# Side-chain substitutions in a minibinder against a RelE/ParE family toxin

The target was a RelE/ParE family toxin from a type II toxin-antitoxin system of Bacteroidota, and the starting binder was a helical protein of 92 residues.

Target sequence: MAKEIIWSKRALKDRFQILEYWINRNQSSSFSKKLDLIFLQKIKLLSLYPHIGKKTNFDSIRIKVVNNYLIFYEISETHIYILSIKDGRQNPMEFKNI

Starting binder sequence: MERDVERAERAFVIFLRLFEDVYREYQRDRHVSRSDYVDVFLERTASFLRRYRGNPGLIDFMNRKLARFARRLGLDPAEVVRRALELAREAA

The two are predicted to dock like this:
Amino acid sequence: MAKEIIWSKRALKDRFQILEYWINRNQSSSFSKKLDLIFLQKIKLLSLYPHIGKKTNFDSIRIKVVNNYLIFYEISETHIYILSIKDGRQNPMEFKNI
Amino acid sequence: MERDVERAERAFVIFLRLFEDVYREYQRDRHVSRSDYVDVFLERTASFLRRYRGNPGLIDFMNRKLARFARRLGLDPAEVVRRALELAREAA
């Protein structure tokens, strides 16, 4: 019984900002198209296997890791809500001068 | 420089084509409301216009391309261009 995927406005914005970043960096859509296909493939799996993502402190919210991106999603009875996509490398390199 | 302008033009056209592809995907699957899609489309377009607001020739190029793509999406081209420019001016 597949749940329906719904993209929040925030997640849609995050998705396009990520793809724009790679278009600007590479001056090409090639990587952005591949990345977007992977996003869509992994998110489609959530409709069938909602609990394969990592748990969070909120019972209904999980994280699916795709490349270095974190896809936050919420599980309901009938839907999977894609809440946001964050860059998993947001944390700067820790000071390691020890 | 002309090289920087050409890069911006290329990136904008590629961005619009990507947006169009996602729009057609959502029309088939209905995963996103049309109003949410339009809001995000305008916000991202305004971001491009804002970044290059000091270059009238580039802005004119982007407005022409934006109008053409708005027609392909079934949106009012004049309204889309007007709203994108207003959003670009509002971001301070």

The site ran from a strand bearing target I5 and W7, along a helix, to the turn around Q27–S29. The helix presented hydrophobic L12, F16, L19 and I23 among charged K9, K13, R15 and E20. The binder covered it with its first two helices and the loop between them.

All structures and outcomes here were computed rather than measured, and real binding may differ. Each design was made from, and compared with, the best one so far, called the template. All substitutions were in the binder.

## Design 1: A11→N/Y37→F

A11→N/Y37→F was predicted to be unfavorable for binding. In helix 1, A11 had only grazed target I23, N24 and Q27, whereas asparagine rested against I23 and hydrogen-bonded to N24. Position 37, in helix 2, remained at the edge of target L12. These contacts did not explain the decline.

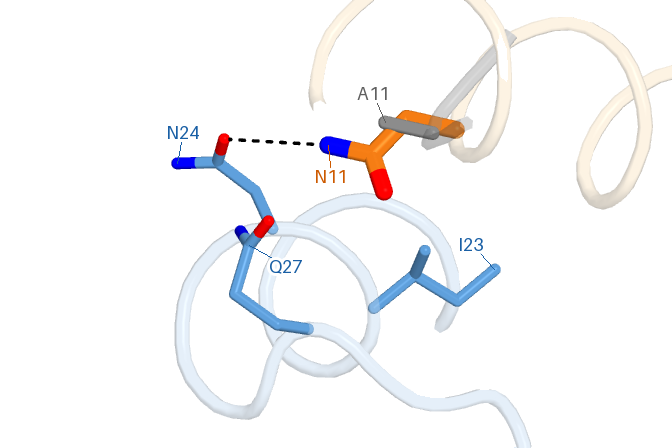
A11→N beside target I23, N24 and Q27, with the old side chain gray, the new one orange and target residues blue. In every panel, a dashed line is a polar contact in that particular model; the text goes by what most predictions agree on, which may be fewer bonds.

## Design 2: A11→N

Relative to the template, A11→N alone lowered predicted affinity. Asparagine again lay against target I23, this time without a hydrogen bond. An amide enclosed without a partner may cost more than its added contact returns.

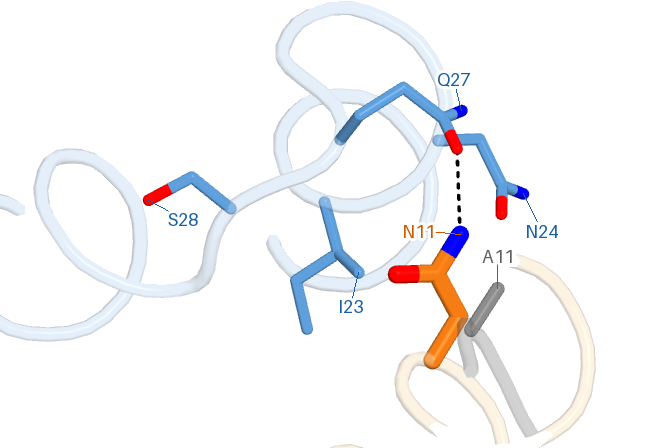
A11→N with target I23, N24, Q27 and S28.

## Design 3: I14→R/H31→S

Assessed computationally, I14→R/H31→S looked like an improvement, and it became the template. In helix 1, arginine kept isoleucine's contacts with target I23, S28 and S29 and added a hydrogen bond to the Q27 backbone, suiting a spot where hydrophobic surface meets a polar turn. In the loop, serine lost histidine's contact with target I5 but preserved the backbone hydrogen bond to W7. Neither substitution was tested alone.

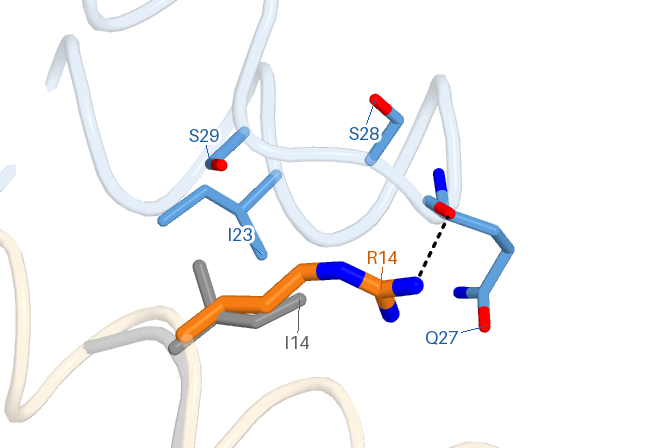
I14→R with target I23, Q27, S28 and S29.

## Design 4: V22→L/E43→F

V22→L/E43→F was predicted to be highly unfavorable, and the binder could no longer be placed reliably on the target. V22, in helix 1, had fitted against target R15 and F16, while E43, in helix 2, had formed a salt bridge with K13. Crowding by leucine, loss of the charge pair, or both could have been responsible.

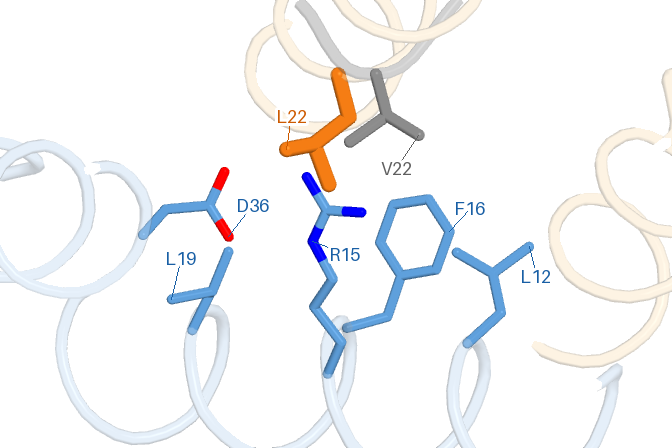
V22→L with target L12, R15, F16, L19 and D36.

## Design 5: A11→N/F15→L

Against the template, A11→N/F15→L raised predicted affinity, and both substitutions were carried forward. N11 lay against target I23 and hydrogen-bonded to both N24 and Q27, while leucine retained phenylalanine's contact with E20. Binder E25 gained contact with target L40, and binder F48 drew away from E20. Since asparagine alone had done worse earlier, its value may have depended on the smaller neighbor at 15 or on the substitutions already adopted.

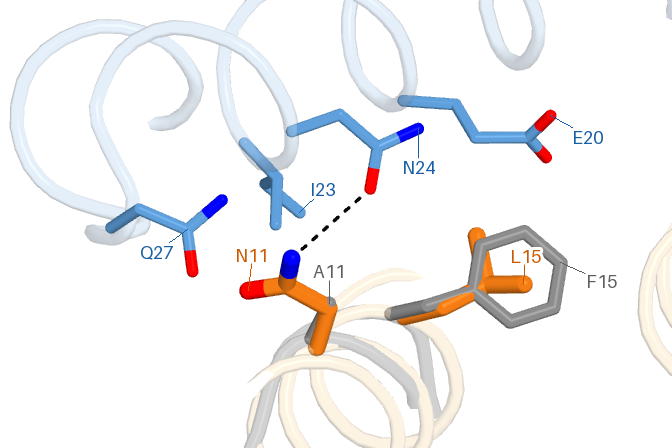
A11→N/F15→L with target E20, I23, N24 and Q27.

## Design 6: L15→F/E43→R

In the model, L15→F/E43→R looked like a step backward. The restored phenylalanine left target E20 and only brushed I23, although binder F48 regained E20. Arginine lost the salt bridge to target K13 and found no lasting partner. Repulsion between like charges was plausible, but could not be separated from the change at 15.

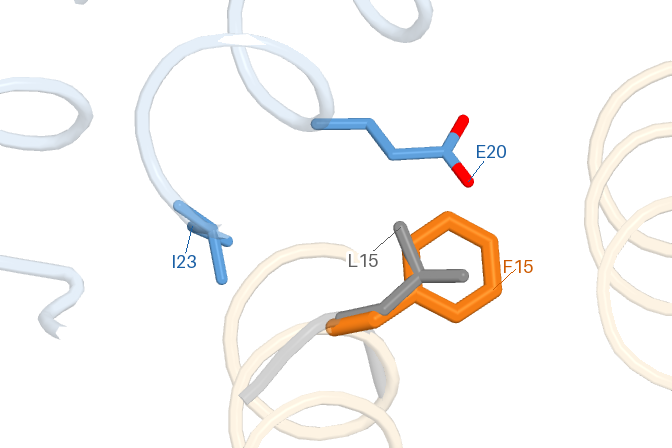
L15→F with target E20 and I23.

## Design 7: V32→I

V32→I was predicted to be neutral for binding. Both side chains at this loop position nestled against target W7 and L12, so the hydrophobic patch apparently tolerated an extra carbon. New contacts from binder Y37 and R44 to target F16 brought no clear benefit, and valine stayed.

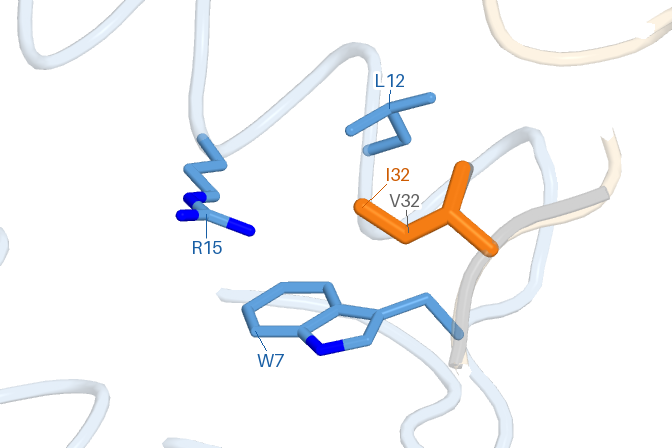
V32→I with target W7, L12 and R15.

## Design 8: M1→S

M1→S left predicted affinity about level with the template and was not adopted. Neither residue at the binder's N-terminus made persistent contact with the target.

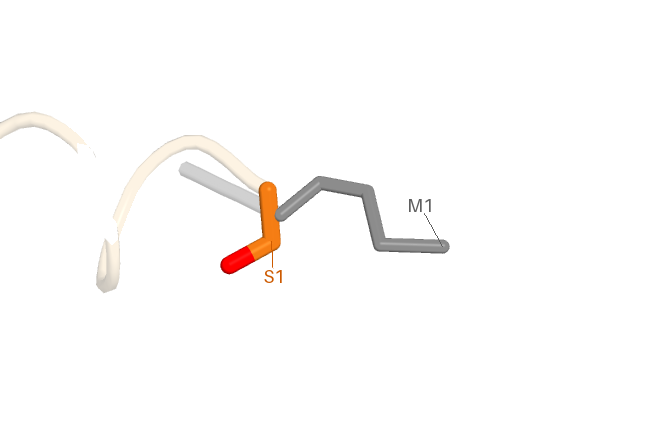
M1→S, with no target residue near enough to draw.

## Design 9: D36→A/D60→R

When modelled, D36→A/D60→R looked like a weaker binder. In helix 2, alanine still touched target K9 but lacked aspartate's complementary charge. Position 60, in helix 3, was off the interface before and after.

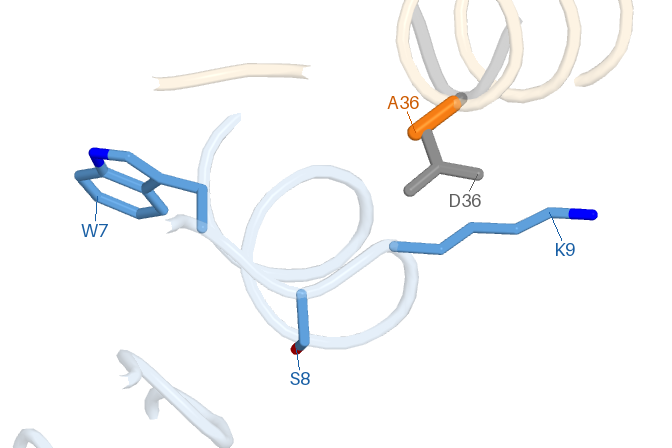
D36→A with target W7, S8 and K9.

## Design 10: D36→A

D36→A alone was also predicted to be unfavorable, so the preceding decline did not require D60→R. Contact with target K9 persisted, and binder L18 gained contact with F16. Aspartate may have offered electrostatic attraction without a direct salt bridge, or stabilized the beginning of helix 2.

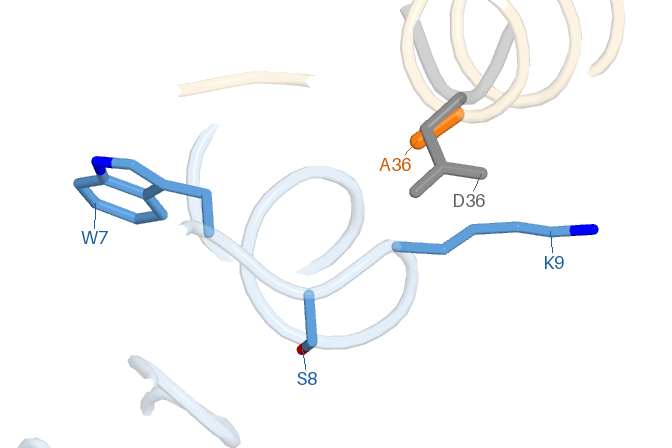
D36→A on its own, beside target W7, S8 and K9.

## Design 11: R14→Y/L15→Y

Compared with the template, R14→Y/L15→Y reduced predicted affinity. Y14 covered target I23, S28 and S29 as arginine had, but lost the hydrogen bond to the Q27 backbone. Y15 left target E20 and merely skimmed I23, like phenylalanine in design 6, hinting that a ring fitted poorly here. Either loss could have mattered.

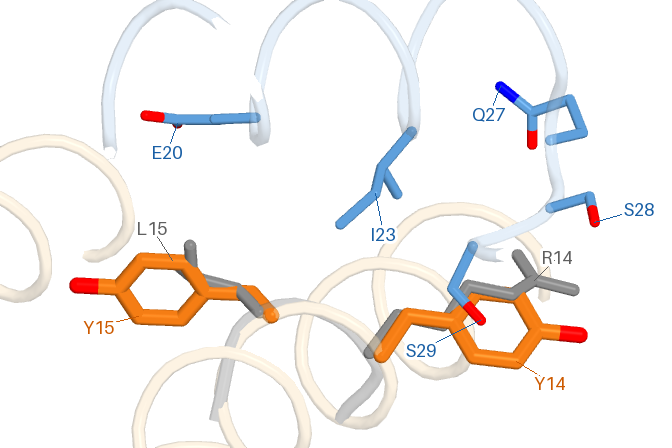
R14→Y/L15→Y with target E20, I23, Q27, S28 and S29.

## Design 12: V40→I/F48→L

Evaluated computationally, V40→I/F48→L looked like a setback. In helix 2, isoleucine kept valine's contacts with target L12, K13 and F16 and also reached K9. Position 48 exchanged a marginal contact with target N24 for one with E20. The contacts offered no clear cause, though crowding at 40 or poorer internal packing at 48 was possible.

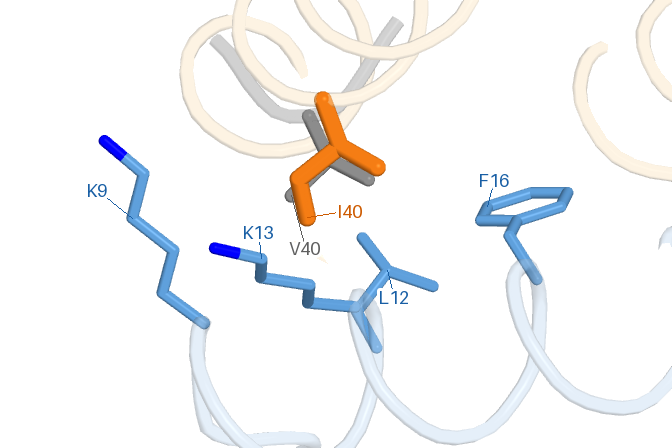
V40→I with target K9, L12, K13 and F16.

## Design 13: S31→M/R44→N

S31→M/R44→N was predicted to be strongly unfavorable. Methionine kept the backbone hydrogen bond to target W7 and leaned against that residue, while binder V32 lost contact with it. In helix 2, the short, neutral asparagine touched target F16 but gave up arginine's contact with Q17 and salt bridge to E20. That lost charge pair was a likely contributor, alongside the rearranged loop.

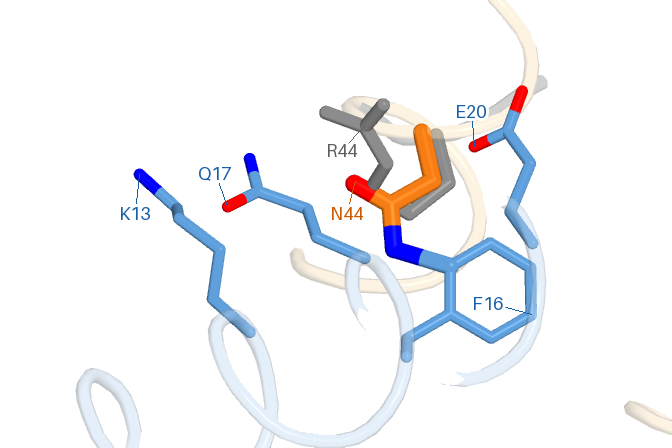
R44→N with target K13, F16, Q17 and E20.

## Design 14: F19→Y

With the template as the baseline, F19→Y kept predicted affinity roughly unchanged. The ring, in helix 1, stayed against target F16, and its new hydroxyl allowed a hydrogen bond to E20. Binder L15, Y37 and R44 gained contacts, while V32 lost target L12. The added bond may only have repaid the cost of stripping water from its partners, and phenylalanine was retained.

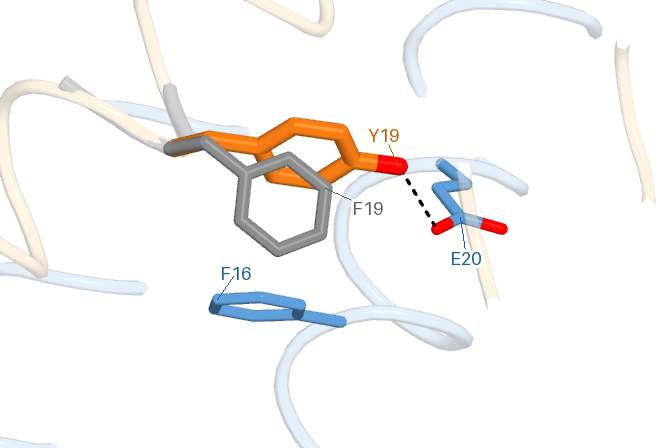
F19→Y with target F16 and E20.

## Design 15: F41→L

In the model, F41→L looked like a stronger binder, and it became the template. Neither side chain at this helix 2 position engaged the target consistently, so the contacts did not explain the gain. Leucine may have helped the helices settle together, positioning neighboring V40 and R44 better.

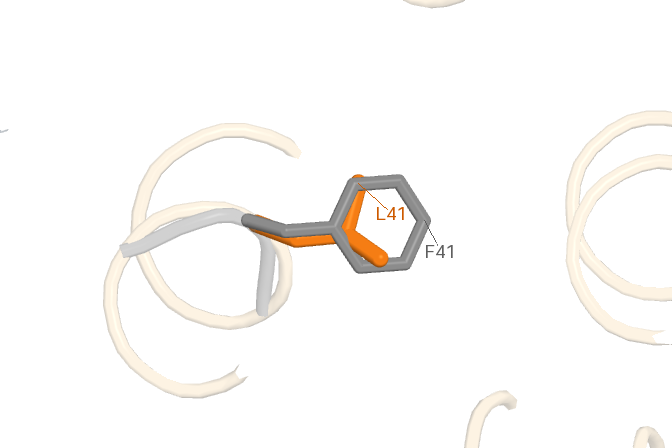
F41→L, with no target residue within drawing range.

## Design 16: D36→P/R51→H

D36→P/R51→H was predicted to be very unfavorable. Proline left target K9 and scarcely reached L12, and histidine lost arginine's faint contact with N24. The loop also let go: binder S31 lost its backbone bond to target W7, and V32 lost W7 and L12. New contacts, including a hydrogen bond from binder Y26 to target W7, did not compensate. Proline's rigid backbone may have displaced the adjacent loop, though it was not tested alone.

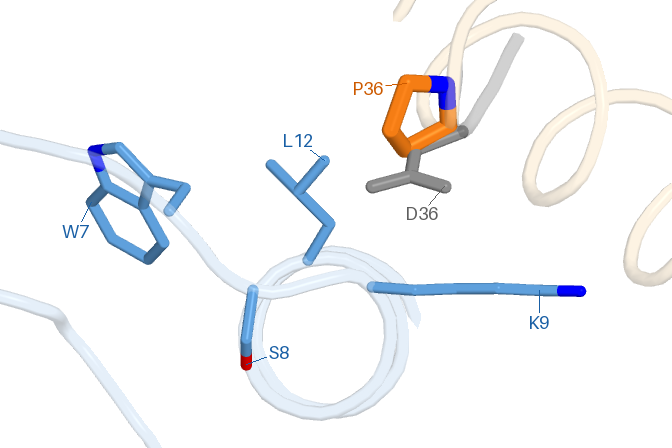
D36→P with target W7, S8, K9 and L12.

## Design 17: D36→E/E43→Q

Relative to the template, D36→E/E43→Q sharply lowered predicted affinity. Glutamate preserved both the charge at 36 and the contact with target K9. Glutamine, similar in size to E43 but uncharged, lost the salt bridge to target K13 and made only glancing contacts with the two lysines. This pointed toward the charge at 43, without excluding a cost from the longer side chain at 36.

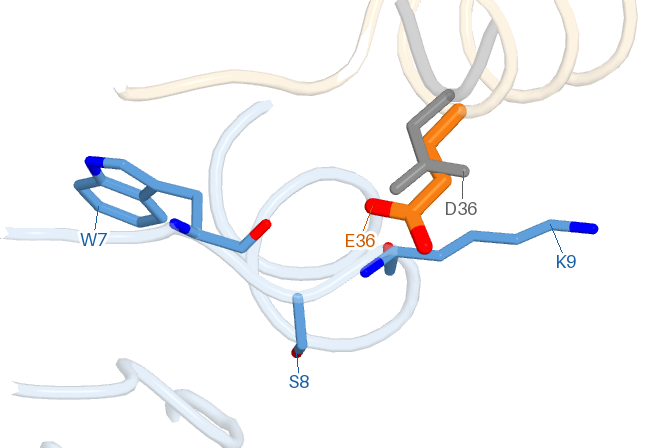
D36→E with target W7, S8 and K9.

## Design 18: L18→K

Checked computationally, L18→K looked like a poorer binder. In helix 1, leucine had lain against target L19 and I23. Lysine kept L19, exchanged I23 for F16 and formed a salt bridge with the target's own D36. The new pair apparently did not offset placing a charged residue on a hydrophobic patch.

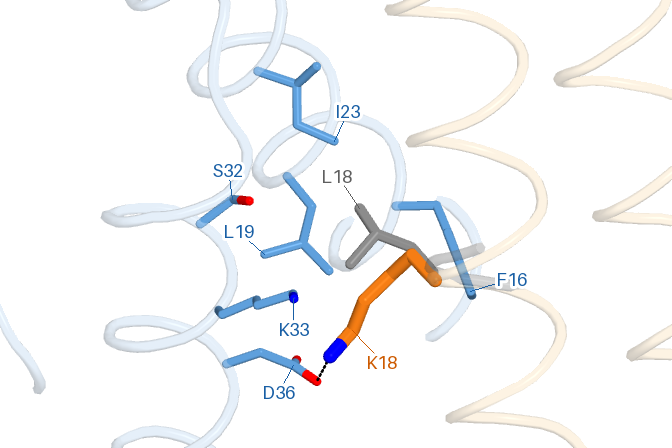
L18→K with target F16, L19, I23, S32, K33 and D36.

## Design 19: V13→L

V13→L was predicted to be neutral and was not kept. Although in helix 1, neither side chain had a lasting contact with the target, consistent with the lack of effect.

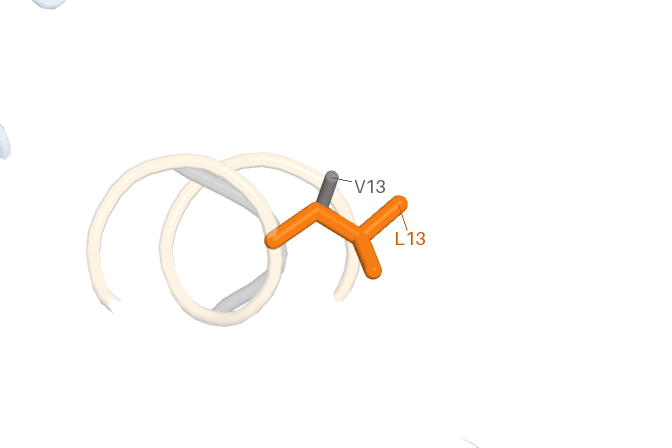
V13→L, with no target residue close enough to show.

## The resulting binder and the preferences of the site

Design 15 was the best overall, carrying A11→N/I14→R/F15→L/H31→S/F41→L. It was predicted to bind far better than the starting design, with a confidently modelled interface.

Final binder sequence: MERDVERAERNFVRLLRLFEDVYREYQRDRSVSRSDYVDVLLERTASFLRRYRGNPGLIDFMNRKLARFARRLGLDPAEVVRRALELAREAA

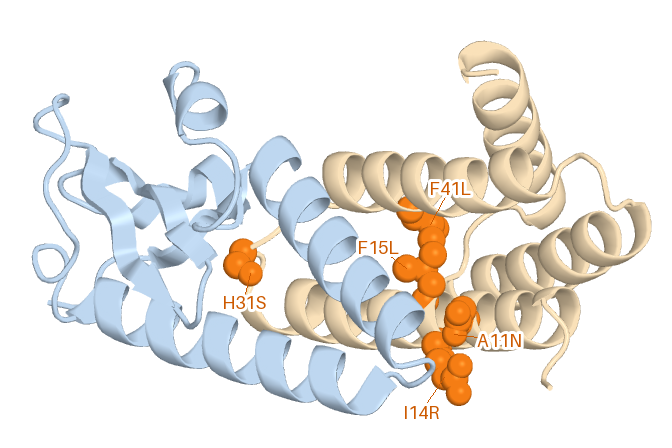
The final complex, with the target pale blue, the binder pale orange and side chains differing from the start shown as orange spheres.

The predictions favored a hydrophobic center: leucine at binder position 18 against target L19 and I23, phenylalanine or tyrosine at 19 against F16, and valine at 22 and 40. At one end, the loop paired the backbone of position 31 with target W7 and placed valine or isoleucine at 32 against W7 and L12. At the other, binder N11 and R14 hydrogen-bonded to target Q27, with leucine beside them at 15. Leucine was also preferred at 41, away from direct contact.

Around this center, the predictions favored complementary charges: binder D36 and D39 by target K9, E43 against K13, R44 against E20, and E25 against R15. The residues at 25 and 39 were never varied, and evidence for 43 and 44 came only from paired substitutions.

The predictions argued against lysine at 18 and alanine at 36. Less directly, they discouraged proline at 36, loss of the native charge at 43 or 44, larger side chains at 22 or 40, and rings at 15 in the later templates. An added hydrogen bond or salt bridge did not by itself ensure better predicted binding.